A binder for the EthD domain-containing protein from Apiospora faces a mixed chemical problem. The site spans helices, loops and strands, and its oily and aromatic side chains lie among amides and charges. How can a nanobody cover the nonpolar parts without burying polar groups that have no partner?

Target sequence: MPAVAFAAYPKGAQMNLEYYQTKHVPWVFGLWQPYAKAYRLLQGGADSPYEVIIEIDLDHADDLAKANAQLTPEQAQAMQDDLANYSQKPPVFWVTDVVKTGSNSSTA

Starting nanobody: QLQLVESGGGLVQAGGSMRLSCAASGSILFSYIGWHRQAPGKQRELVAAINWDGTEYDDSVKGRFTISRDNTKNTVYLQMNSLKVEDTAVYYCARKNVYFPEIIYWGQGTQVTVSS

Here is the predicted structure of the unmutated complex.
Amino acid sequence: MPAVAFAAYPKGAQMNLEYYQTKHVPWVFGLWQPYAKAYRLLQGGADSPYEVIIEIDLDHADDLAKANAQLTPEQAQAMQDDLANYSQKPPVFWVTDVVKTGSNSSTA
Amino acid sequence: QLQLVESGGGLVQAGGSMRLSCAASGSILFSYIGWHRQAPGKQRELVAAINWDGTEYDDSVKGRFTISRDNTKNTVYLQMNSLKVEDTAVYYCARKNVYFPEIIYWGQGTQVTVSS
């Protein structure tokens, strides 16, 4: 069953989005191959509890755990240490199953 | 590599106080760091933990122990007051990764002995 992993940074994170999207995200996405299939980087609006959300497409809900298991302790530590370069707050993580996808319109 | 080094243990009389330190070789800004203890013949148990959002304590130490952090020194402290003989144990510092909570780094431990 396809899945989506989320990392969500709370309001007040004061993120350096240029660093996050050009340095942190490409690096982590590469480390998570072959399990991380695609991502969407979302910026929250005024009413959002989250400043930034990244969605990561997976073939299966347990694939993020597999992606993490292939990292060395040094890589895992480096990933955590990089947080200080782009955020004032840590993210919240979760994974969901995609039970249905629908559309009401054709897109080009 | 990440290193966690505990210090401050030793011998203390019951009713006394002691402060343990856990020095990390890297930033602890977003770390979940816990103090655990293991008495002879017993399983290792959580004593207190601190993260970016708050603290938690085992019921047996509430009101007597205080966990704190100094992010500029990458150090977590455990202030232990009103010590009891049953607090005698090896105390270990542990860090959970914020991305990979199943990855736990353990220090080598520091002995705390409380004499009556």

All structures here are computed, and each outcome is a prediction model's score for the variant's interface, so nothing is measured. Numbering runs sequentially along each chain, and CDR1, CDR2 and CDR3 are the nanobody's binding loops. Each step makes replacements in the best design so far, beginning with a nanobody that the model cannot place reliably on the target.

## Step 1: Positions 30, 95 and 100

What happens with F30L in CDR1, plus R95N and F100M in CDR3?

Prediction: The score is about level with the start. Removing two rings and a positive charge leaves the placement uncertain, and the starting design stays.

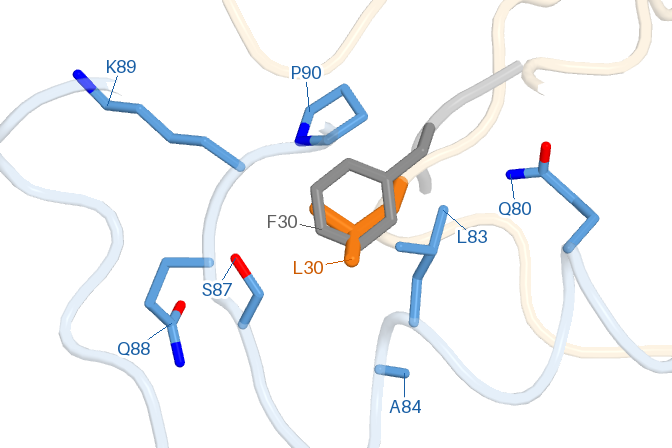
F30L near target Gln80, Leu83 and Pro90, with the old side chain gray, the new one orange and target residues blue. In every panel, a dashed line is a polar contact in that particular model; some don't hold up in repeat predictions, and the text doesn't count them.

## Step 2: Position 99

Does Y99F, which removes a hydroxyl from CDR3, make a difference?

Prediction: It roughly ties with the start and is not kept. Neither design has a dependable pose in which to judge the hydroxyl.

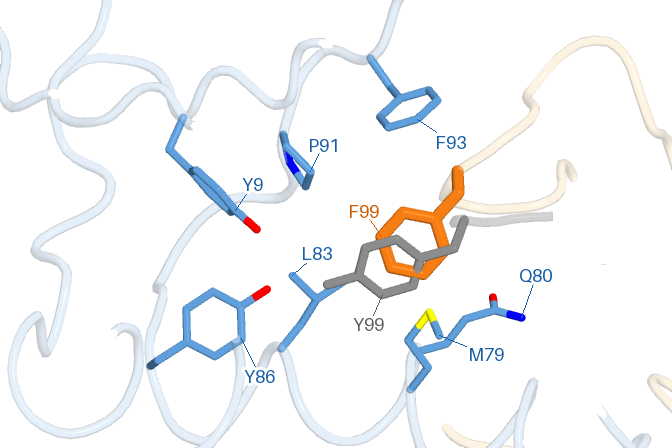
Y99F beside target Met79, Leu83 and Tyr86.

## Step 3: Positions 27, 30 and 99

How do S27T and F30M in CDR1 fare alongside Y99D?

Prediction: This variant is inferior to the start by the score. A carboxylate replaces a CDR3 ring, but no reliable contacts explain the drop.

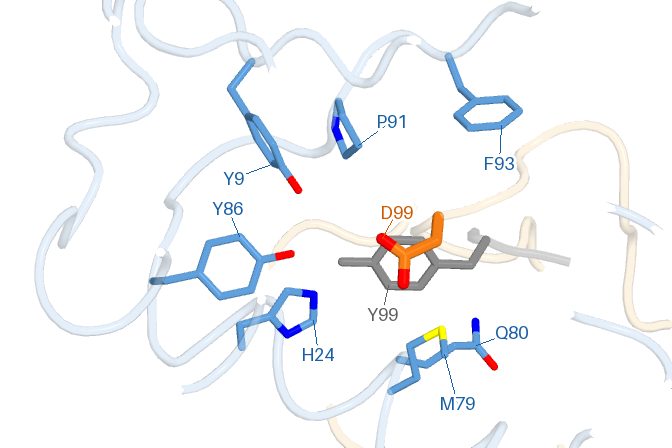
Y99D with target Tyr9, His24 and Tyr86.

## Step 4: Positions 52 and 99

What if W52D in CDR2 and Y99Q exchange two aromatics for smaller polar residues?

Prediction: The score hardly moves. The model still finds no convincing placement, so the start stands.

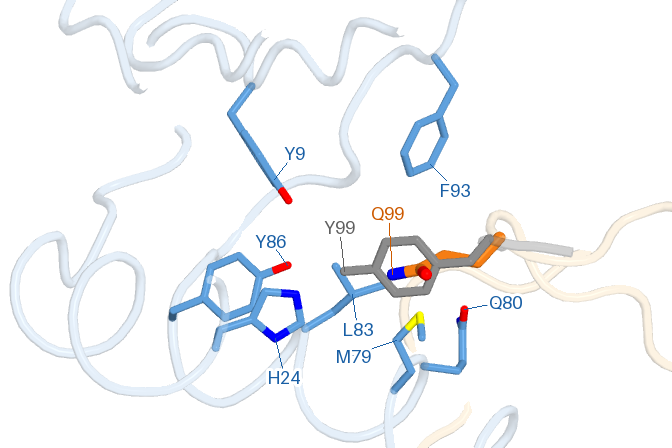
Y99Q among target His24, Met79 and Tyr86.

## Step 5: Positions 29 and 30

What comes of making CDR1 more polar with L29R and F30S?

Prediction: The pair is far superior by the score, and both are carried forward. A defined pose emerges, with binder Arg29 resting on target Ala84 and hydrogen bonding to its backbone. Binder Ser30 lies against target Leu83 and bonds to the backbone of Ser87. Pairing with exposed backbone may anchor the loop, though neither replacement is tested alone.

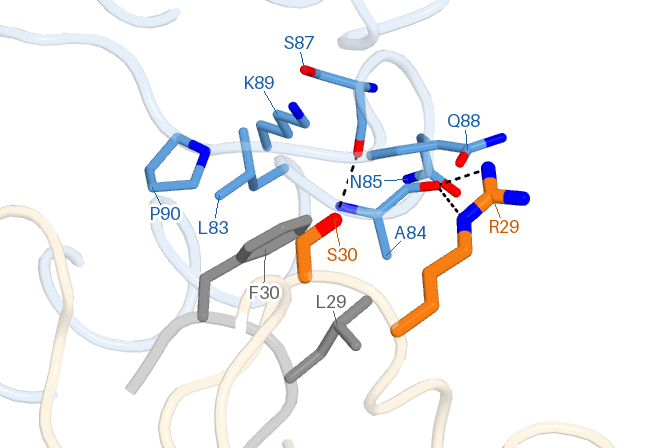
L29R and F30S beside target Leu83, Ala84 and Ser87.

## Step 6: Positions 31, 95 and 100

How does this design respond to S31A, R95M and F100G?

Prediction: It becomes far inferior by the score, and its pose turns uncertain. Binder Ser31 only grazes the target beforehand, but Arg95 forms a salt bridge with target Asp81, and Phe100 covers target Asn68, Leu71, Ala76 and Met79. Losing either the charge or the ring could be responsible.

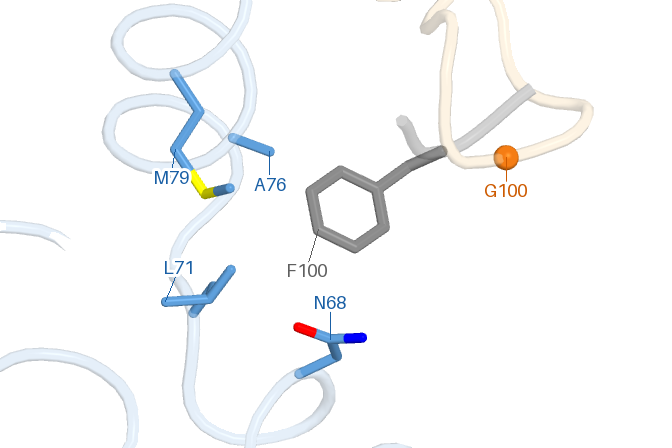
F100G overlaid on the earlier pose, with target Asn68, Leu71, Ala76 and Met79.

## Step 7: Position 99

What does Y99F do with Arg29 and Ser30 in place?

Prediction: It is superior by the score and joins the best design so far. The binder's ring keeps its contacts with target Met79, Gln80, Leu83 and Pro91 while giving up a hydrogen bond to Tyr86. Binder Asn97 also settles against target Gln80. These largely nonpolar surroundings seem to suit a plain ring, a preference that step 2 may have hidden for lack of a settled pose.

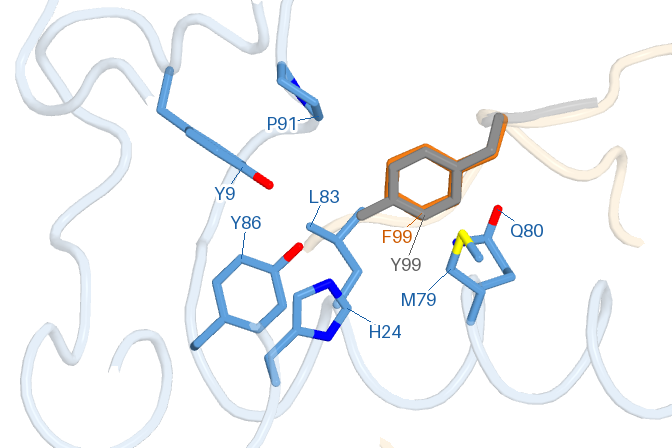
Y99F among target Met79, Leu83, Tyr86 and Pro91.

## Step 8: Positions 29 and 95

What follows when R29K and R95L replace two arginines?

Prediction: By the score, the result is far inferior. Binder Arg29, which by now leans on target Gln88, gives way to a lysine with no lasting contact. Neutral Leu95 cannot keep the salt bridge to target Asp81. Binder Ser31 gains a hydrogen bond to target Gln80, but Ser30 loses its bond to the Ser87 backbone.

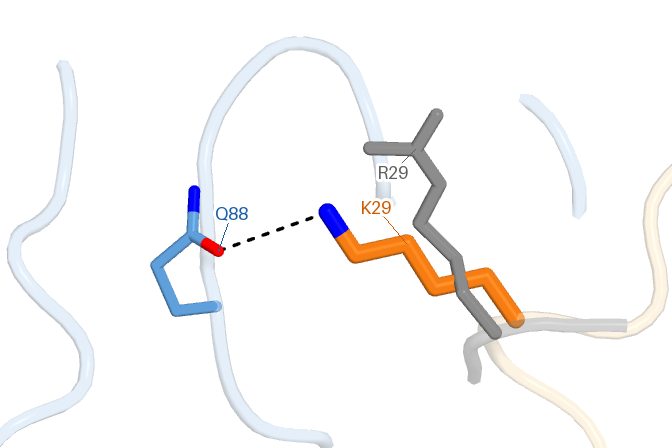
R29K near target Gln88, with the old binder overlaid on the new pose.

## Step 9: Positions 95 and 98

Where do R95S and V98H, both in CDR3, take the design?

Prediction: The variant is far inferior by the score and cannot be placed reliably. Serine removes the charge facing target Asp81. Binder Val98 fits against target Gln80 and Pro90, with a backbone hydrogen bond to Gln80, and a larger, more polar histidine may disturb that fit.

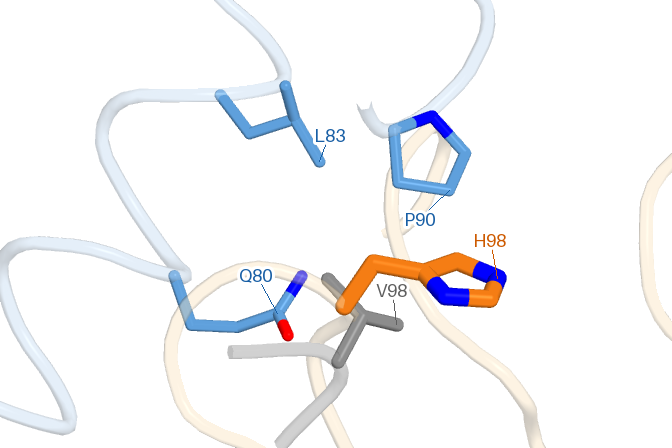
V98H overlaid on the earlier pose, with target Gln80, Leu83 and Pro90.

## Step 10: Positions 30 and 97

What if S30F and N97M put nonpolar bulk into CDR1 and CDR3?

Prediction: The score rates this pair inferior. Binder Phe30 spreads over target Leu83, Ala84 and Gln88 through Pro90, trading serine's bond to Ser87 for a backbone bond to Gln80. Binder Met97 touches target Ala76, Gln77 and Gln80 but lacks asparagine's hydrogen bond to the Ala76 backbone. The Arg95 salt bridge also goes, so the wider packing may not repay the polar losses.

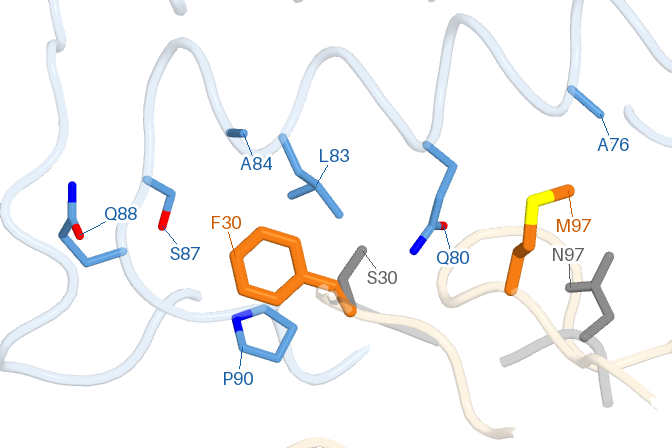
S30F and N97M near target Ala76, Gln80 and Leu83, with the old binder overlaid on the new pose.

## Step 11: Positions 95 and 96

How do the neighboring CDR3 replacements R95N and K96I fare?

Prediction: Together they are far inferior by the score, leaving no trustworthy pose. Two positive charges disappear. Binder Lys96 merely brushes target Gln80, so losing the pairing of Arg95 with target Asp81 is the more visible explanation, although Lys96 could help shape the loop.

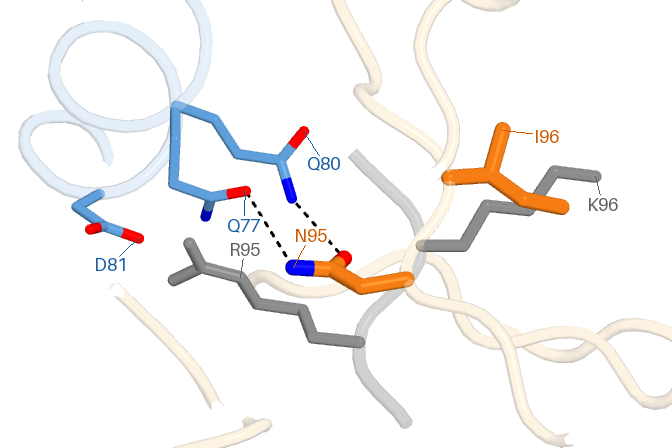
R95N and K96I with target Gln77, Gln80 and Asp81.

## Step 12: Position 97

What does N97F do by itself?

Prediction: It proves far inferior by the score. The ring lies on target Ala76, Gln77 and Gln80 but cannot supply asparagine's hydrogen bond. Binder Leu2 gains contacts, while Arg29 leaves target Gln88, Ser30 switches its bond from target Ser87 to Gln80, and Arg95 loses its salt bridge. One replacement appears to unsettle both loops.

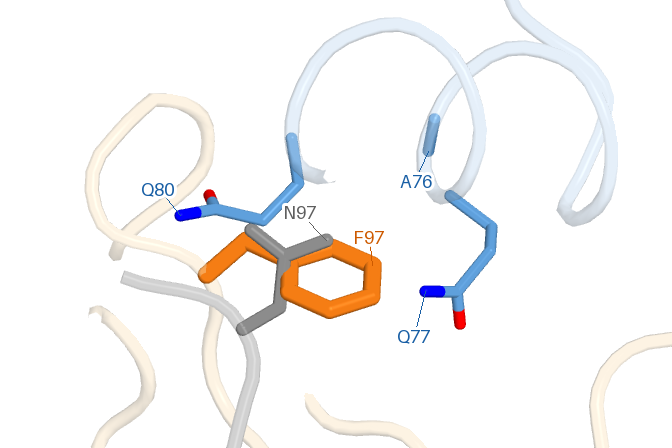
N97F against target Ala76, Gln77 and Gln80.

## Step 13: Positions 31, 53 and 100

What about one replacement in each loop, with S31D, D53Y and F100L?

Prediction: This combination is far inferior by the score, and its placement is unclear. Binder Ser31 and Asp53 only skim target Gln80 and Lys89, respectively. Leucine may fill the broad Phe100 site poorly, but the added charge or bulk in the other loops could also matter.

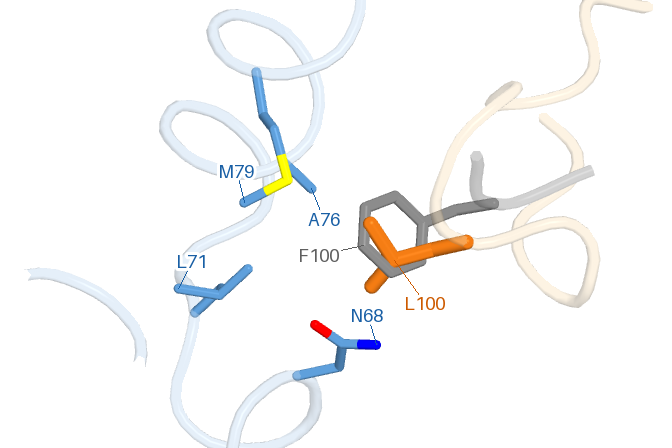
F100L with target Asn68, Leu71, Ala76 and Met79.

## Step 14: Positions 95 and 98

What is the effect of R95L with V98I?

Prediction: The score marks the variant as far inferior, and no firm pose remains. Isoleucine adds just one carbon beside target Gln80 and Pro90, while leucine removes the charge that pairs with Asp81. Crowding and charge loss cannot be separated here.

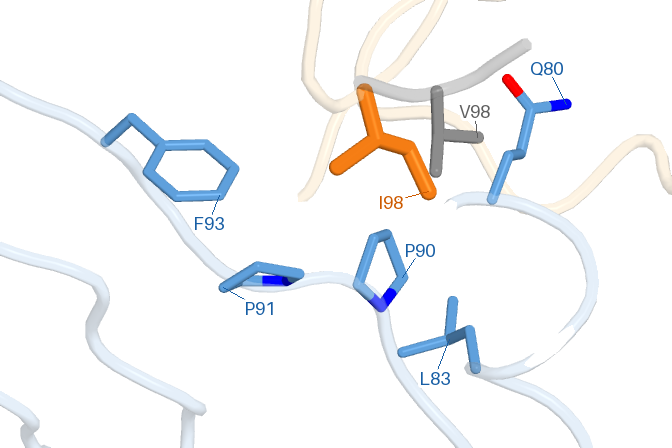
V98I near target Gln80, Leu83 and Pro90.

## Step 15: Positions 30 and 100

How does the interface take S30L and F100E?

Prediction: The design is far inferior by the score. Binder Leu30 meets target Leu83 and Ala84 and bonds through its backbone to Gln80, but Glu100 scarcely reaches target Asn68 and Ala76. A carboxylate is probably a poor substitute for a ring beside target Leu71 and Met79. The Arg95 salt bridge and Asn97 hydrogen bond vanish too.

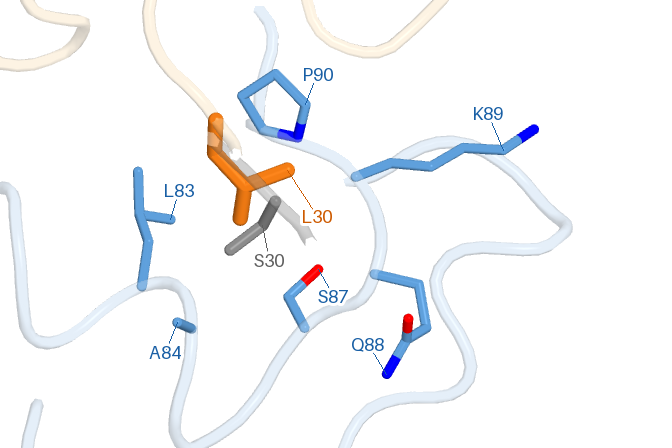
S30L beside target Leu83, Ala84 and Ser87.

## Step 16: Position 97

Does N97L, which keeps roughly the same size, change anything?

Prediction: Yes, leucine is far inferior by the score, and the pose becomes unreliable. This suggests that binder Asn97 matters here for its amide, which hydrogen bonds to the backbone of target Ala76.

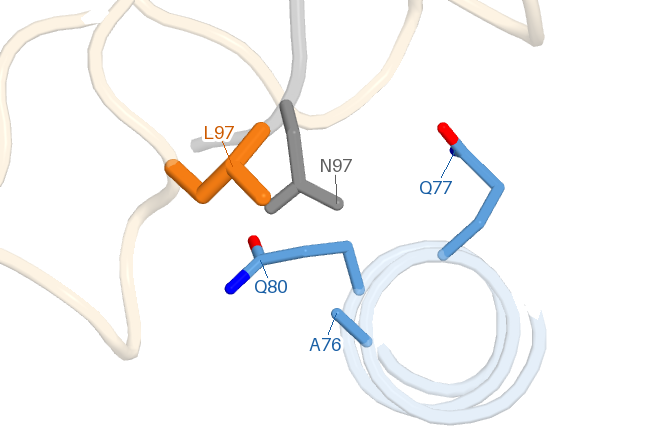
N97L with target Ala76, Gln77 and Gln80.

## Step 17: Positions 30, 51 and 97

What happens when S30F and N97F come together with N51T in CDR2?

Prediction: The trio is superior by the score, and all three are kept. The pose shifts. Binder Phe30 covers target Leu83, Ala84 and Gln88 through Pro90, with a backbone bond to Gln80, while Phe97 lies along target Ala76, Gln77 and Gln80. The old hydrogen bonds of Ser30 and Asn97 go, as does the Arg95 salt bridge. In exchange, binder Val98 reaches target Pro91, Pro101 meets target Phe93, and the Phe99 backbone bonds to target Asn68.

Each new ring appears in an inferior variant earlier, so they may work jointly in the shifted pose. Position 51 has no persistent target contact before or after, yet an indirect role for threonine remains possible.

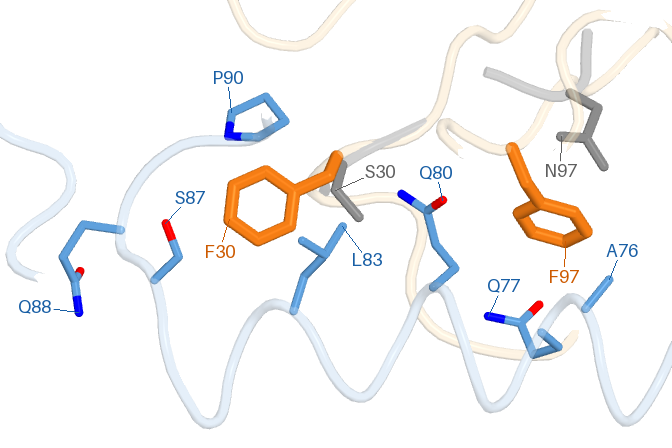
S30F and N97F near target Ala76, Gln80, Leu83 and Pro90, with the old binder overlaid on the new pose.

## Step 18: Position 100

How does F100R fare in this new setting?

Prediction: Arginine is far inferior by the score. It hydrogen bonds to the backbones of target Asn68 and Leu71 but loses the ring's contact with Met79. Binder Phe99 and Pro101 also part from target Pro91 and Phe93, and Phe30 loses its backbone bond. New hydrogen bonds apparently cannot replace the aromatic fit.

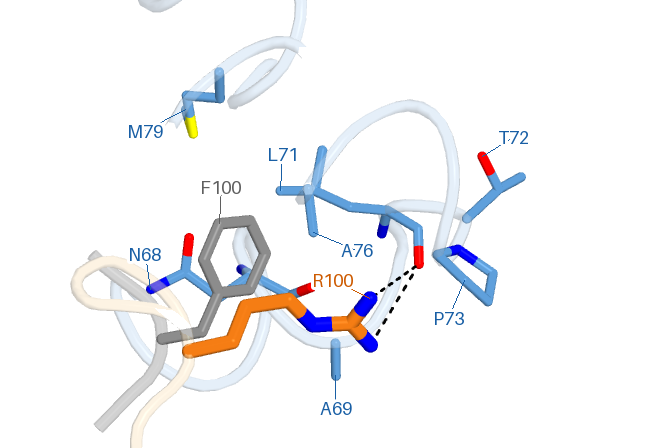
F100R among target Asn68, Leu71, Ala76 and Met79.

## Step 19: Positions 29, 97 and 99

What do R29L, F97W and F99Y do together?

Prediction: They are far inferior by the score and are dropped. Binder Leu29 cannot make arginine's current hydrogen bond to target Gln88, and Trp97 touches the same residues as Phe97 despite its size. Binder Tyr99 bonds to target His24 and Tyr86 but leaves Pro91 and Phe93. That fits the preference in step 7, though no single replacement can be blamed.

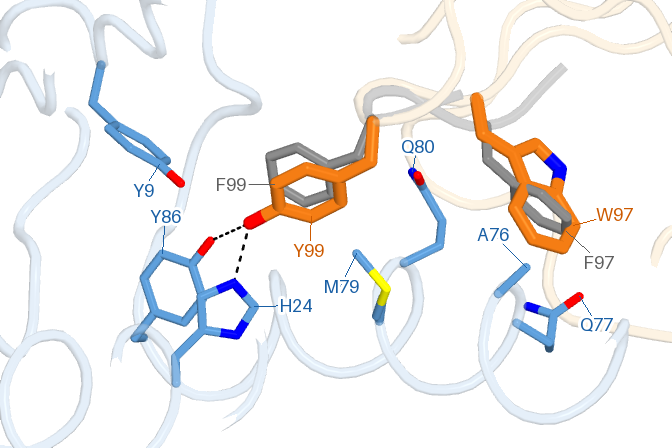
F97W and F99Y with target His24, Ala76, Gln80 and Tyr86.

## What the target wants

The best design overall carries L29R, F30S and then S30F, N51T, N97F and Y99F, so position 30 returns to its original phenylalanine. It is far superior to the start by the score, and its predicted interface is moderately confident.

Final sequence: QLQLVESGGGLVQAGGSMRLSCAASGSIRFSYIGWHRQAPGKQRELVAAITWDGTEYDDSVKGRFTISRDNTKNTVYLQMNSLKVEDTAVYYCARKFVFFPEIIYWGQGTQVTVSS

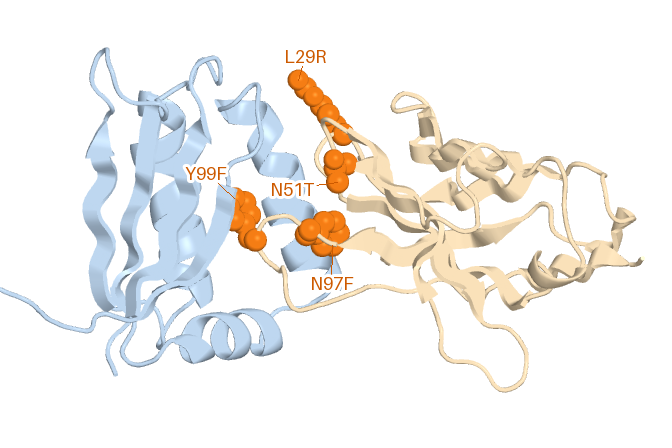
The final complex, with the target pale blue, the binder pale orange and side chains that differ from the start as orange spheres.

The predictions favor a nonpolar, aromatic CDR3. Binder Phe99 sits against target Trp32, Met79, Leu83, Pro91 and Phe93, and binder Phe100 against target Asn68, Leu71, Ala76 and Met79. Single replacements support phenylalanine at both. Binder Phe30 and Phe97 extend the packing, but that pairing is favored only as tested, together with Thr51. Polar contacts complete the fit: the backbones of binder Phe30 and Val98 bond to target Gln80, Arg29 to target Gln88, and Arg95 to target Gln77.

The predictions disfavor charge at position 100, a hydroxyl at 99 once the pose is defined, and a lone hydrophobic replacement of Asn97. They also lean toward keeping both arginines and the compact Val98, although that evidence comes only from combined replacements.